Scientist: The target is the iron donor protein CyaY from an Alphaproteobacteria bacterium. Its sequence: MEDQAFEAIAANLLEAWAELIEDTVDVDVDCDGSVLSVELDDGRIFILNRHRPLKQLWLSSPISGASHYAWDEATQSWLGTREQGRLDTLFSDDLSTAIGEKITLTQPA
The parent is an antibody Fv, heavy chain then light: VH: EVQLVESGGGLVQPGGSLRLSCAASGFTSGYPERSWVRQAPGKGLEWVASINTVSGYTDYADSVKGRFTISADTSKNTAYLQMNSLRAEDTAVYYCARGGEYPYDLGLWGQGTLVTVSS VL: DIQMTQSPSSLSASVGDRVTITCRASQDLDEFLAWYQQKPGKAPKLLIYSASKLQSGVPSRFSGSGSGTDFTLTISSLQPEDFATYYCQQMFGPPLTFGQGTKVEIK

Structure prediction before any mutation:
Amino acid sequence: MEDQAFEAIAANLLEAWAELIEDTVDVDVDCDGSVLSVELDDGRIFILNRHRPLKQLWLSSPISGASHYAWDEATQSWLGTREQGRLDTLFSDDLSTAIGEKITLTQPA
Amino acid sequence: EVQLVESGGGLVQPGGSLRLSCAASGFTSGYPERSWVRQAPGKGLEWVASINTVSGYTDYADSVKGRFTISADTSKNTAYLQMNSLRAEDTAVYYCARGGEYPYDLGLWGQGTLVTVSS
Amino acid sequence: DIQMTQSPSSLSASVGDRVTITCRASQDLDEFLAWYQQKPGKAPKLLIYSASKLQSGVPSRFSGSGSGTDFTLTISSLQPEDFATYYCQQMFGPPLTFGQGTKVEIK
């Protein structure tokens, strides 16, 4: 994947998910195109950031900890580099657990 | 309000074994990474091993692979470092640390436990 | 392994001085670098993460800057409690590696 293509796909995902989360639940969301931050009322924080040198997205979850995702062309999805499965699934599950409501993060079209 | 307390350090002969513990006190929900970092007398910091206590994923420094095993018991909020085939160069203060908001930052540290490997 | 080289190895300074410490990585880290303070007989304490973000409870006289391979920790006005050894650490990934440390001593 080219650096520019990675940057565009990553920024688009972070911004789309920031908007979706902010519209769906009452939590503190911040996004600057490279880092998505979701702060819960109890002070726990989710961080999803791009890791530009490896062309990965890195999730820091207060539920499941750190996980790393690379773009997989065959499945058109962000797959865990350590057998964690899909980013959208894990982040959705962890966020739903932390907030106590079902939240489903879908990749932007 | 979270504290990490290491224990299990002491004097051991080369080739011996020792098990270190890192107990978390206080409320500990979230941030499930634990790391061991050591510091030889008068020297700098050296990362030793890490575990994600939810996934079970582990990483080790090359200097300890095959000799040390990191593990955790989440019901006791405790991580462990089993150290086998100890060598004089393993002599150090061993710190336990918890990950922070970003992957691989070490946001909270214990006070350390001294391991001395000597004849 | 990513090698981290700090400069200087030690320095002497007076209360009120501006102090800078540099850290150079053997490869591009983007912003994935942390700074720690360690006083004798104590565990390290996180000061700065992600190159420039100040850890909660750390005084604002501490700041970090840089990206890629070159990073700087700055203490804008040195205080008596700041005499310590400072370490950089790459947050890029395992094996995690630290700089050799910079000892800041009273002049």
Structures and rankings alike here are computed, so "better" means a better predicted interface, not a measured affinity. Numbering runs straight along each chain. First mutation: heavy E33H. Should it go into the affinity-maturation round?

Colleague: No; it is predicted to undermine binding badly. Heavy E33 sits in CDR-H1, where it packs against target G65 and its side chain hydrogen-bonds to the backbone of target A66. With histidine, the model gives no pose firm enough to read contacts from. Losing the acid's negative charge may be part of the problem. The parent stays.

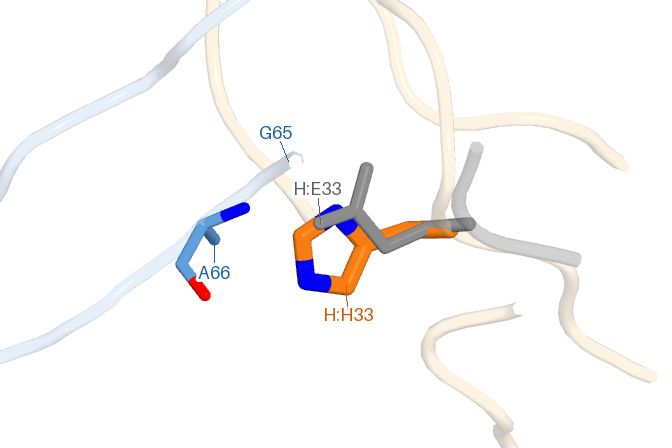
Heavy E33H, with the variant laid onto the earlier design's pose, near target G65 and A66; old side chain gray, new one orange, target residues blue. The close-ups each come from a single predicted structure, whose polar contacts are dashed; a bond that most other predictions lack is treated as absent in the text.

Scientist: Same position, heavy E33D. Would that candidate outcompete the parent?

Colleague: Yes, plausibly it would, by prediction. The shorter D33 gives up the packing on target G65 but keeps the side-chain hydrogen bond to the A66 backbone. Nearby, heavy Y31 gains a hydrogen bond to the backbone of target I45 and packs on P62, while heavy N52 adds one to the A66 backbone. Perhaps the smaller acid lets its neighbors settle closer. E33D is carried forward into the new parent.

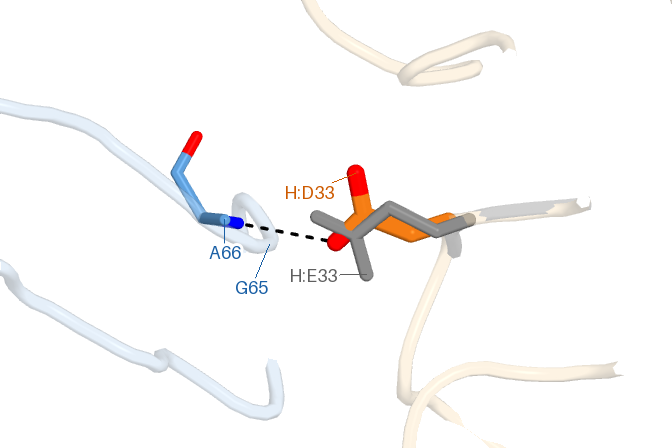
Heavy E33D beside target G65 and A66.

Scientist: Now CDR-H2, heavy Y57I. What happens to predicted affinity?

Colleague: Predicted affinity rises. Heavy Y57 packs on target R82; I57 packs on both R82 and Q84. The light chain pays a small price, as F92 loses its backbone hydrogen bond to target H51. A compact, greasy side chain seems to suit this spot, perhaps by resting against the nonpolar parts of those two long residues. Y57I joins the parent.

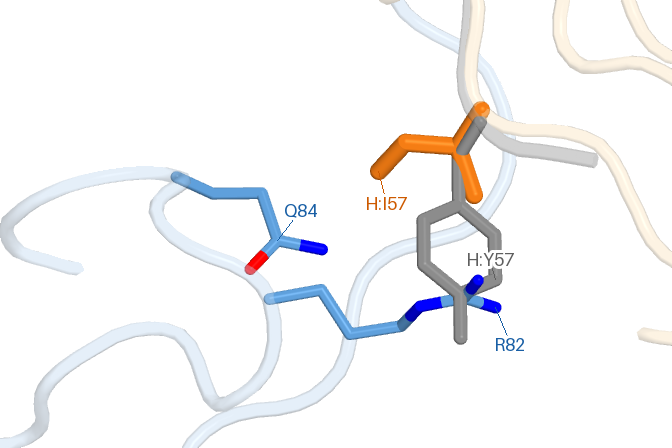
Heavy Y57I beside target R82 and Q84.

Scientist: On to CDR-H3. If I introduce heavy Y102W, does binding go down?

Colleague: No, it holds steady in the predictions. Heavy Y102 packs on target I47 and N49, and W102 keeps both while reaching V35. Light F92 regains its backbone hydrogen bond to H51, but heavy P103 no longer packs on A66. One large aromatic replaces another, which probably explains the small effect. With no clear gain, the parent keeps Y102.

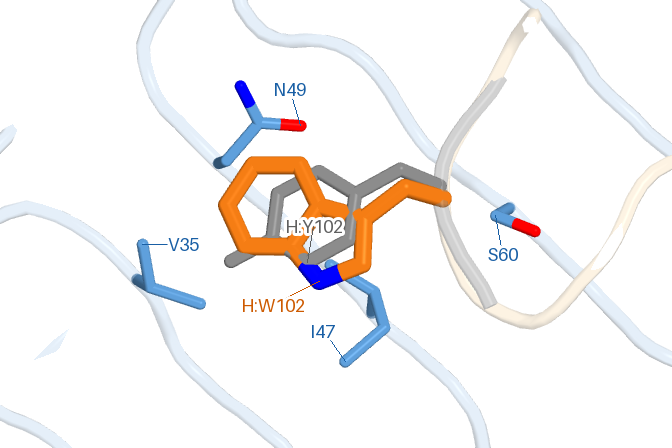
Heavy Y102W among target V35, I47, N49 and S60.

Scientist: Two CDR-H2 mutations together, heavy N52L and heavy I57D. Tell me if they compromise binding.

Colleague: Yes, predicted binding is compromised, and heavily. In the parent, the N52 side chain hydrogen-bonds to the backbones of target S64 and A66, and I57 packs on R82 and Q84. The double mutant has no pose the model trusts. Leucine can't make N52's hydrogen bonds, and aspartate gives up I57's greasy surface; either could matter, and the pair doesn't say which. The parent stays.

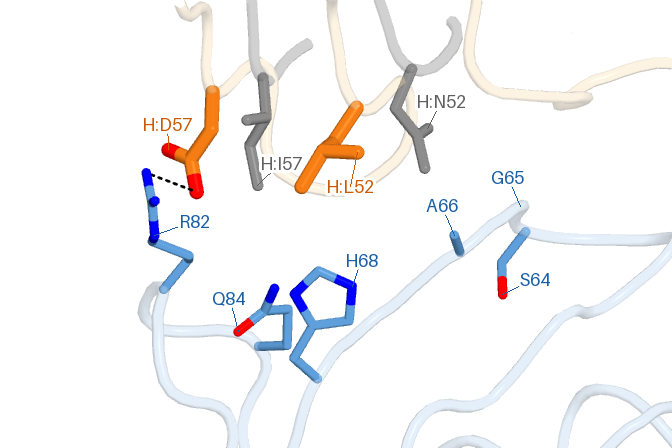
Heavy N52L and I57D near target S64, G65, A66, H68, R82 and Q84.

Scientist: Next pair: heavy G30I in CDR-H1 and heavy E101F in CDR-H3. Should they go into the next round?

Colleague: Optional; predicted binding seems unaffected. Residue 30 only grazes target P62, with glycine or isoleucine. Residue 101 packs on I45 and makes a backbone hydrogen bond to S60 with either side chain. Around them, light F92 regains its bond to H51, while heavy Y31 loses a backbone bond with P62, heavy P32 its packing on I63 and heavy P103 its packing on S60. Those shifts may roughly cancel. The parent is unchanged.

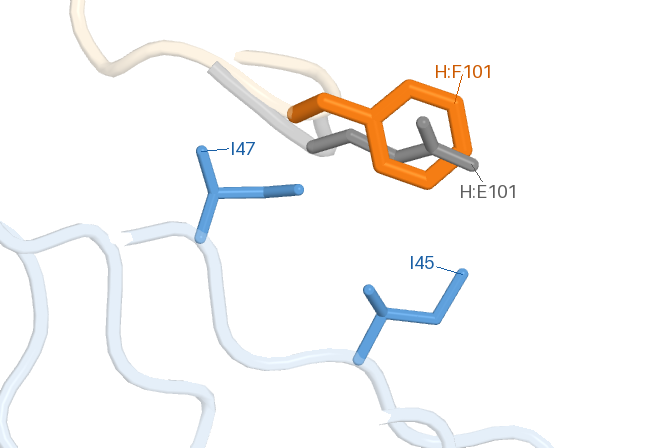
Heavy E101F beside target I45 and I47.

Scientist: Position 101 again, with a CDR-H2 partner: heavy V54Y plus heavy E101V. Would this candidate outcompete the parent?

Colleague: Yes, plausibly it would, on the predictions. Heavy V54 packs on target S64, and Y54 covers I63 as well. Heavy E101 packs on I45, whereas V101 packs on I47; the backbone hydrogen bond to S60 survives. The tyrosine's wider surface may help, but the two mutations arrive together, so neither can claim the gain. Both enter the new parent.

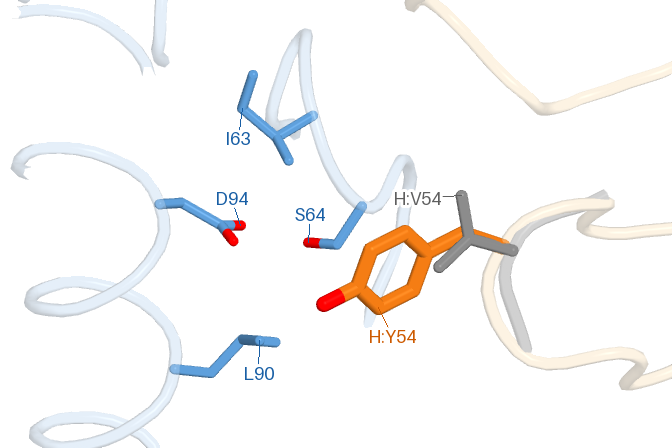
Heavy V54Y near target I63, S64, L90 and D94.

Scientist: Now one mutation per chain: heavy I57S and light F32L. Describe the change in predicted affinity.

Colleague: Predicted affinity falls sharply. Heavy S57 has no lasting contact with the target, where I57 packs on R82 and Q84. In CDR-L1, light F32 packs on N49 and H51; L32 packs on H51 and P53. The whole pose also shifts, and heavy Y31 trades its bonds to I45 and P62 for packing on I45 and I47. Serine is small and polar, so lost packing at 57 is a likely contributor, though the pair leaves the blame shared. The parent stays.

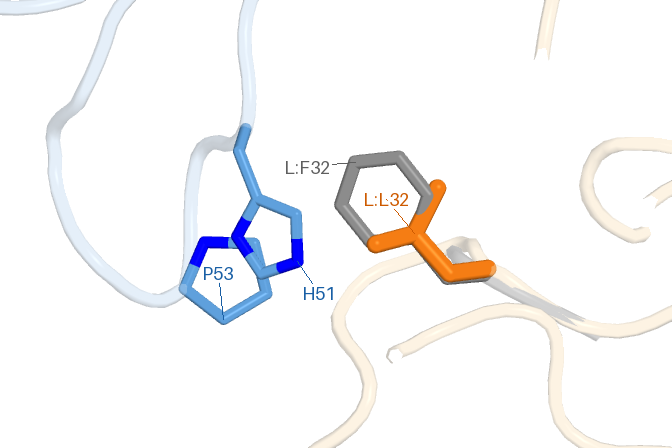
Light F32L beside target H51 and P53, with the old binder laid onto the new pose.

Scientist: Heavy Y31G in CDR-H1 with heavy Y54D in CDR-H2. If I introduce both, does binding go down?

Colleague: Yes, it drops a long way in the predictions. Heavy Y31 packs on target P62, shares a backbone hydrogen bond with it, and uses its side chain to bond to the I45 backbone. G31 merely grazes S61 and P62. Heavy D54 still packs on S64 but loses I63. Two tyrosines' worth of contact surface disappears, a plausible cause, with the shares unknown. The parent keeps both.

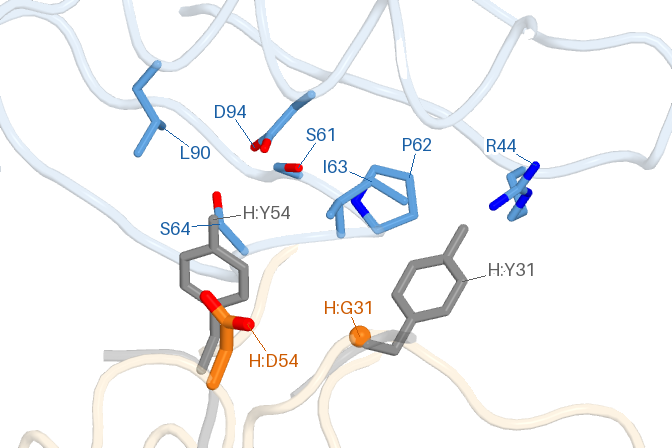
Heavy Y31G and Y54D near target R44, S61, P62, I63, S64, L90 and D94.

Scientist: Between those two sits heavy P32. Tell me if P32Y compromises binding.

Colleague: Yes, binding is predicted to be compromised. Heavy P32 packs on target I63, S64 and G65, but Y32 finds no stable contact. Heavy Y31 also loses its hydrogen bond to the I45 backbone, and Y54 its packing on I63. Tyrosine is probably too bulky for the space proline fills. P32 remains in the parent.

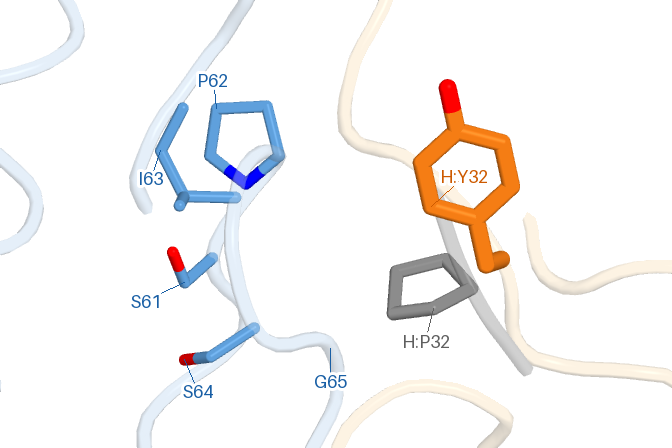
Heavy P32Y near target S61, P62, I63, S64 and G65.

Scientist: Two acids replaced at once: heavy D33V and heavy D59W. Should this candidate go forward?

Colleague: No; it is predicted to undermine binding severely. Heavy D33 hydrogen-bonds to the A66 backbone, and heavy D59, in CDR-H2, forms a salt bridge with target R82. Neither valine nor tryptophan carries the charge to replace that, and the model offers no dependable pose. Which loss weighs more is open. The parent stands.

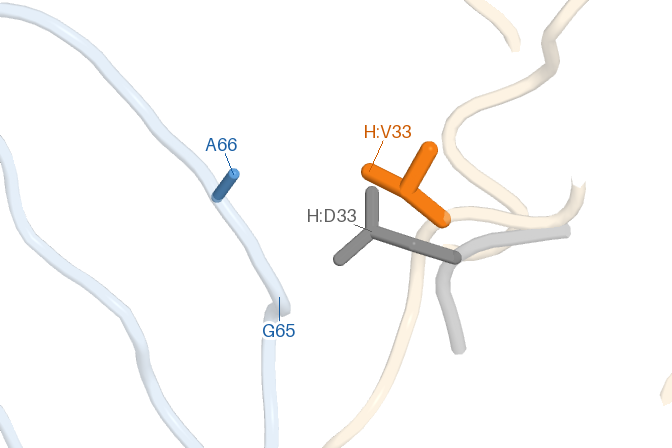
Heavy D33V, with the variant laid onto the earlier design's pose, near target G65 and A66.

Scientist: Heavy Y102W again, now that 54 and 101 have changed. Would it outcompete the parent?

Colleague: Plausibly not; the predictions put them level. Heavy Y102 packs on target I47 and N49, while W102 packs on V35 and I47. One neighbor is swapped for another and a broad aromatic is kept, which fits an even result. The parent keeps tyrosine.

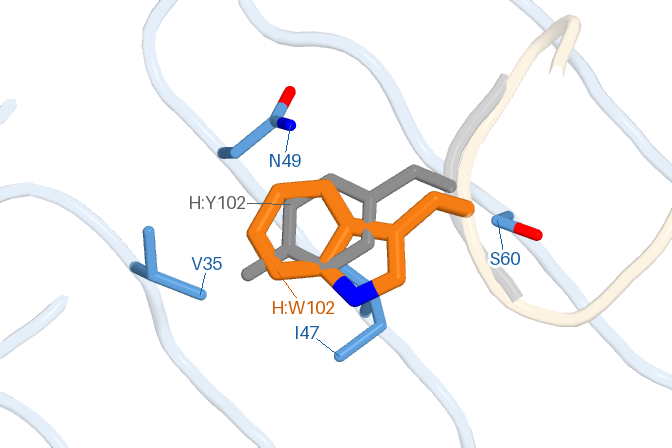
Heavy Y102W in the updated parent, near target V35, I47, N49 and S60.

Scientist: Heavy N52K together with heavy Y102N. What does that do to predicted affinity?

Colleague: Predicted affinity falls. Heavy N52 hydrogen-bonds to the S64 backbone. K52 instead packs on A66 and forms a salt bridge with target E83, but it also lies close to R82, another positive charge. N102 only skims I47, N49 and S60, where Y102 packs firmly on the first two. Like charges and a lost aromatic are both reasonable suspects, not separated here. The parent stays.

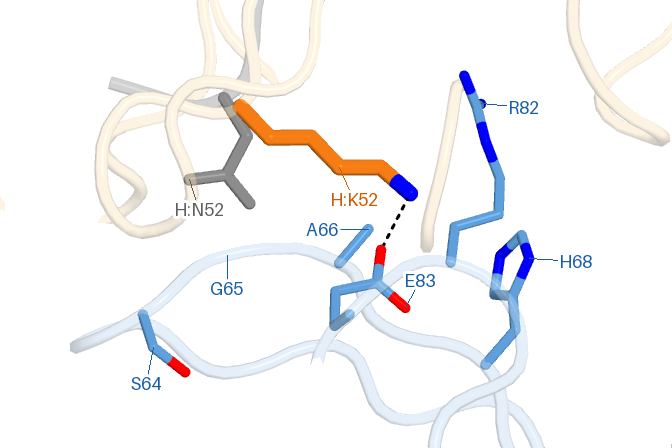
Heavy N52K near target S64, G65, A66, H68, R82 and E83.

Scientist: Another cross-chain pair, heavy I57P and light F32K. Does binding go down?

Colleague: Yes, it drops in the predictions. Heavy P57 scarcely meets R82 and loses Q84. Light K32 still packs on H51 and gains a side-chain hydrogen bond to the R50 backbone, but gives up N49. The new bond doesn't offset whatever the pair loses; weaker packing at 57 may be part of it. Neither is kept.

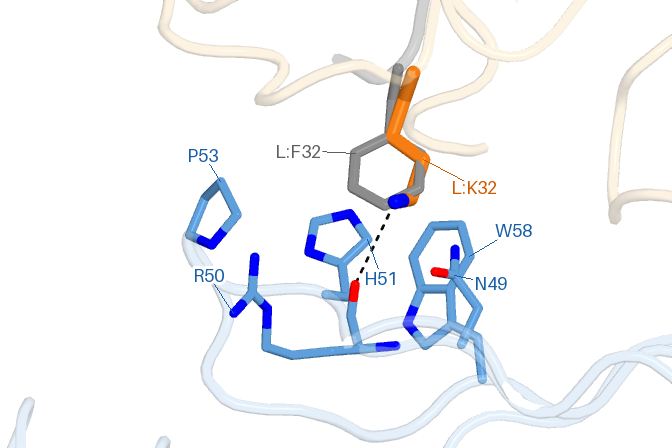
Light F32K near target N49, R50, H51, P53 and W58.

Scientist: Then heavy I57E by itself, facing an arginine. Tell me if it compromises binding.

Colleague: Yes, predicted binding is compromised, though the contacts don't show why. E57 packs on R82, adds a salt bridge to it and hydrogen-bonds to Q84. On paper that looks richer than I57's plain packing on the same two residues. Perhaps the greasy surface is worth more here, since D59 already pairs with R82. I57 stays.

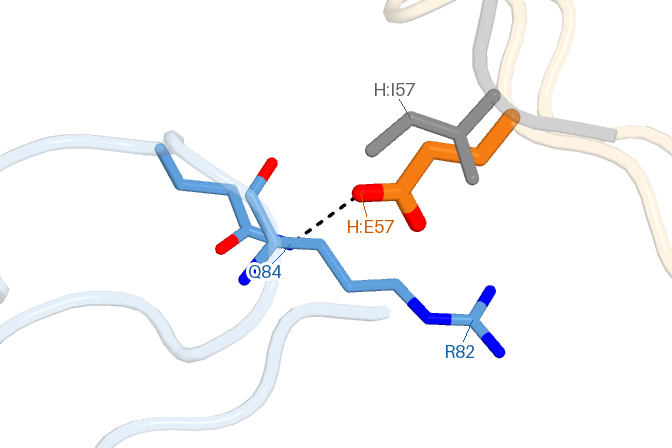
Heavy I57E beside target R82 and Q84.

Scientist: And heavy V101P. Should it go into the next round?

Colleague: Optional; predicted binding seems unaffected. V101 packs on target I47 and P101 on I45, and both keep the backbone hydrogen bond to S60. One small nonpolar side chain stands in for another, so a level result makes sense. The parent keeps valine.

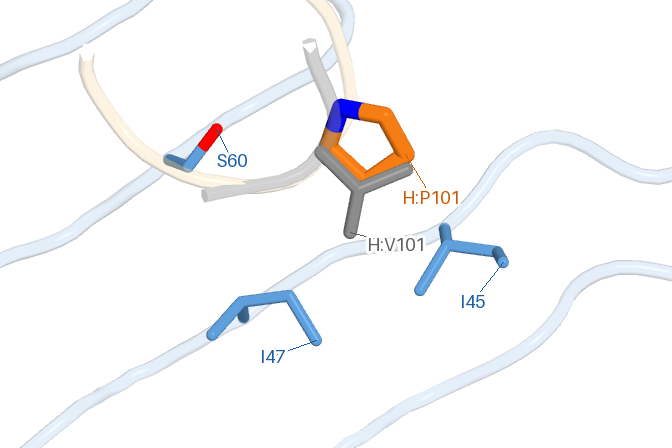
Heavy V101P near target I45, I47 and S60.

Scientist: So which design comes out on top?

Colleague: The parent carrying heavy E33D, V54Y, Y57I and E101V. It is predicted to be far better than the start, with moderate confidence in its interface. Heavy chain then light: VH: EVQLVESGGGLVQPGGSLRLSCAASGFTSGYPDRSWVRQAPGKGLEWVASINTYSGITDYADSVKGRFTISADTSKNTAYLQMNSLRAEDTAVYYCARGGVYPYDLGLWGQGTLVTVSS VL: DIQMTQSPSSLSASVGDRVTITCRASQDLDEFLAWYQQKPGKAPKLLIYSASKLQSGVPSRFSGSGSGTDFTLTISSLQPEDFATYYCQQMFGPPLTFGQGTKVEIK

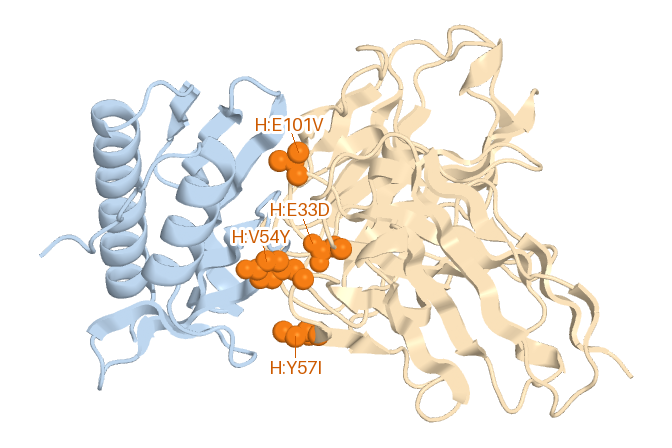
The whole complex, target pale blue and binder pale orange, with side chains that differ from the start as orange spheres.

Scientist: What does this target want from a binder, then?

Colleague: The predictions favor a short acid at heavy 33, reaching the A66 backbone: aspartate beats glutamate, and histidine does badly. Heavy 57 wants a greasy side chain over R82 and Q84. Isoleucine beats tyrosine there, glutamate alone is worse, and aspartate, serine and proline all sit in losing pairs. Heavy 32 favors compact proline over tyrosine.

Heavy 102 accepts tyrosine or tryptophan equally; asparagine appears only in a losing pair. Heavy 101 is forgiving, since its steady bond to S60 comes from the backbone.

Other lessons are less certain, because the mutations came in pairs. Keeping tyrosine at heavy 31 and 54, asparagine at heavy 52, aspartate at heavy 59 facing R82, and phenylalanine at light 32 is the safer reading. Heavy P103 and Y104 and light D30 and F92 also touch the target, but were never varied.

What to avoid: bulk at heavy 32, loss of the acid at heavy 33, and trading the greasy contact at heavy 57 for charge, even where a new salt bridge looks tempting.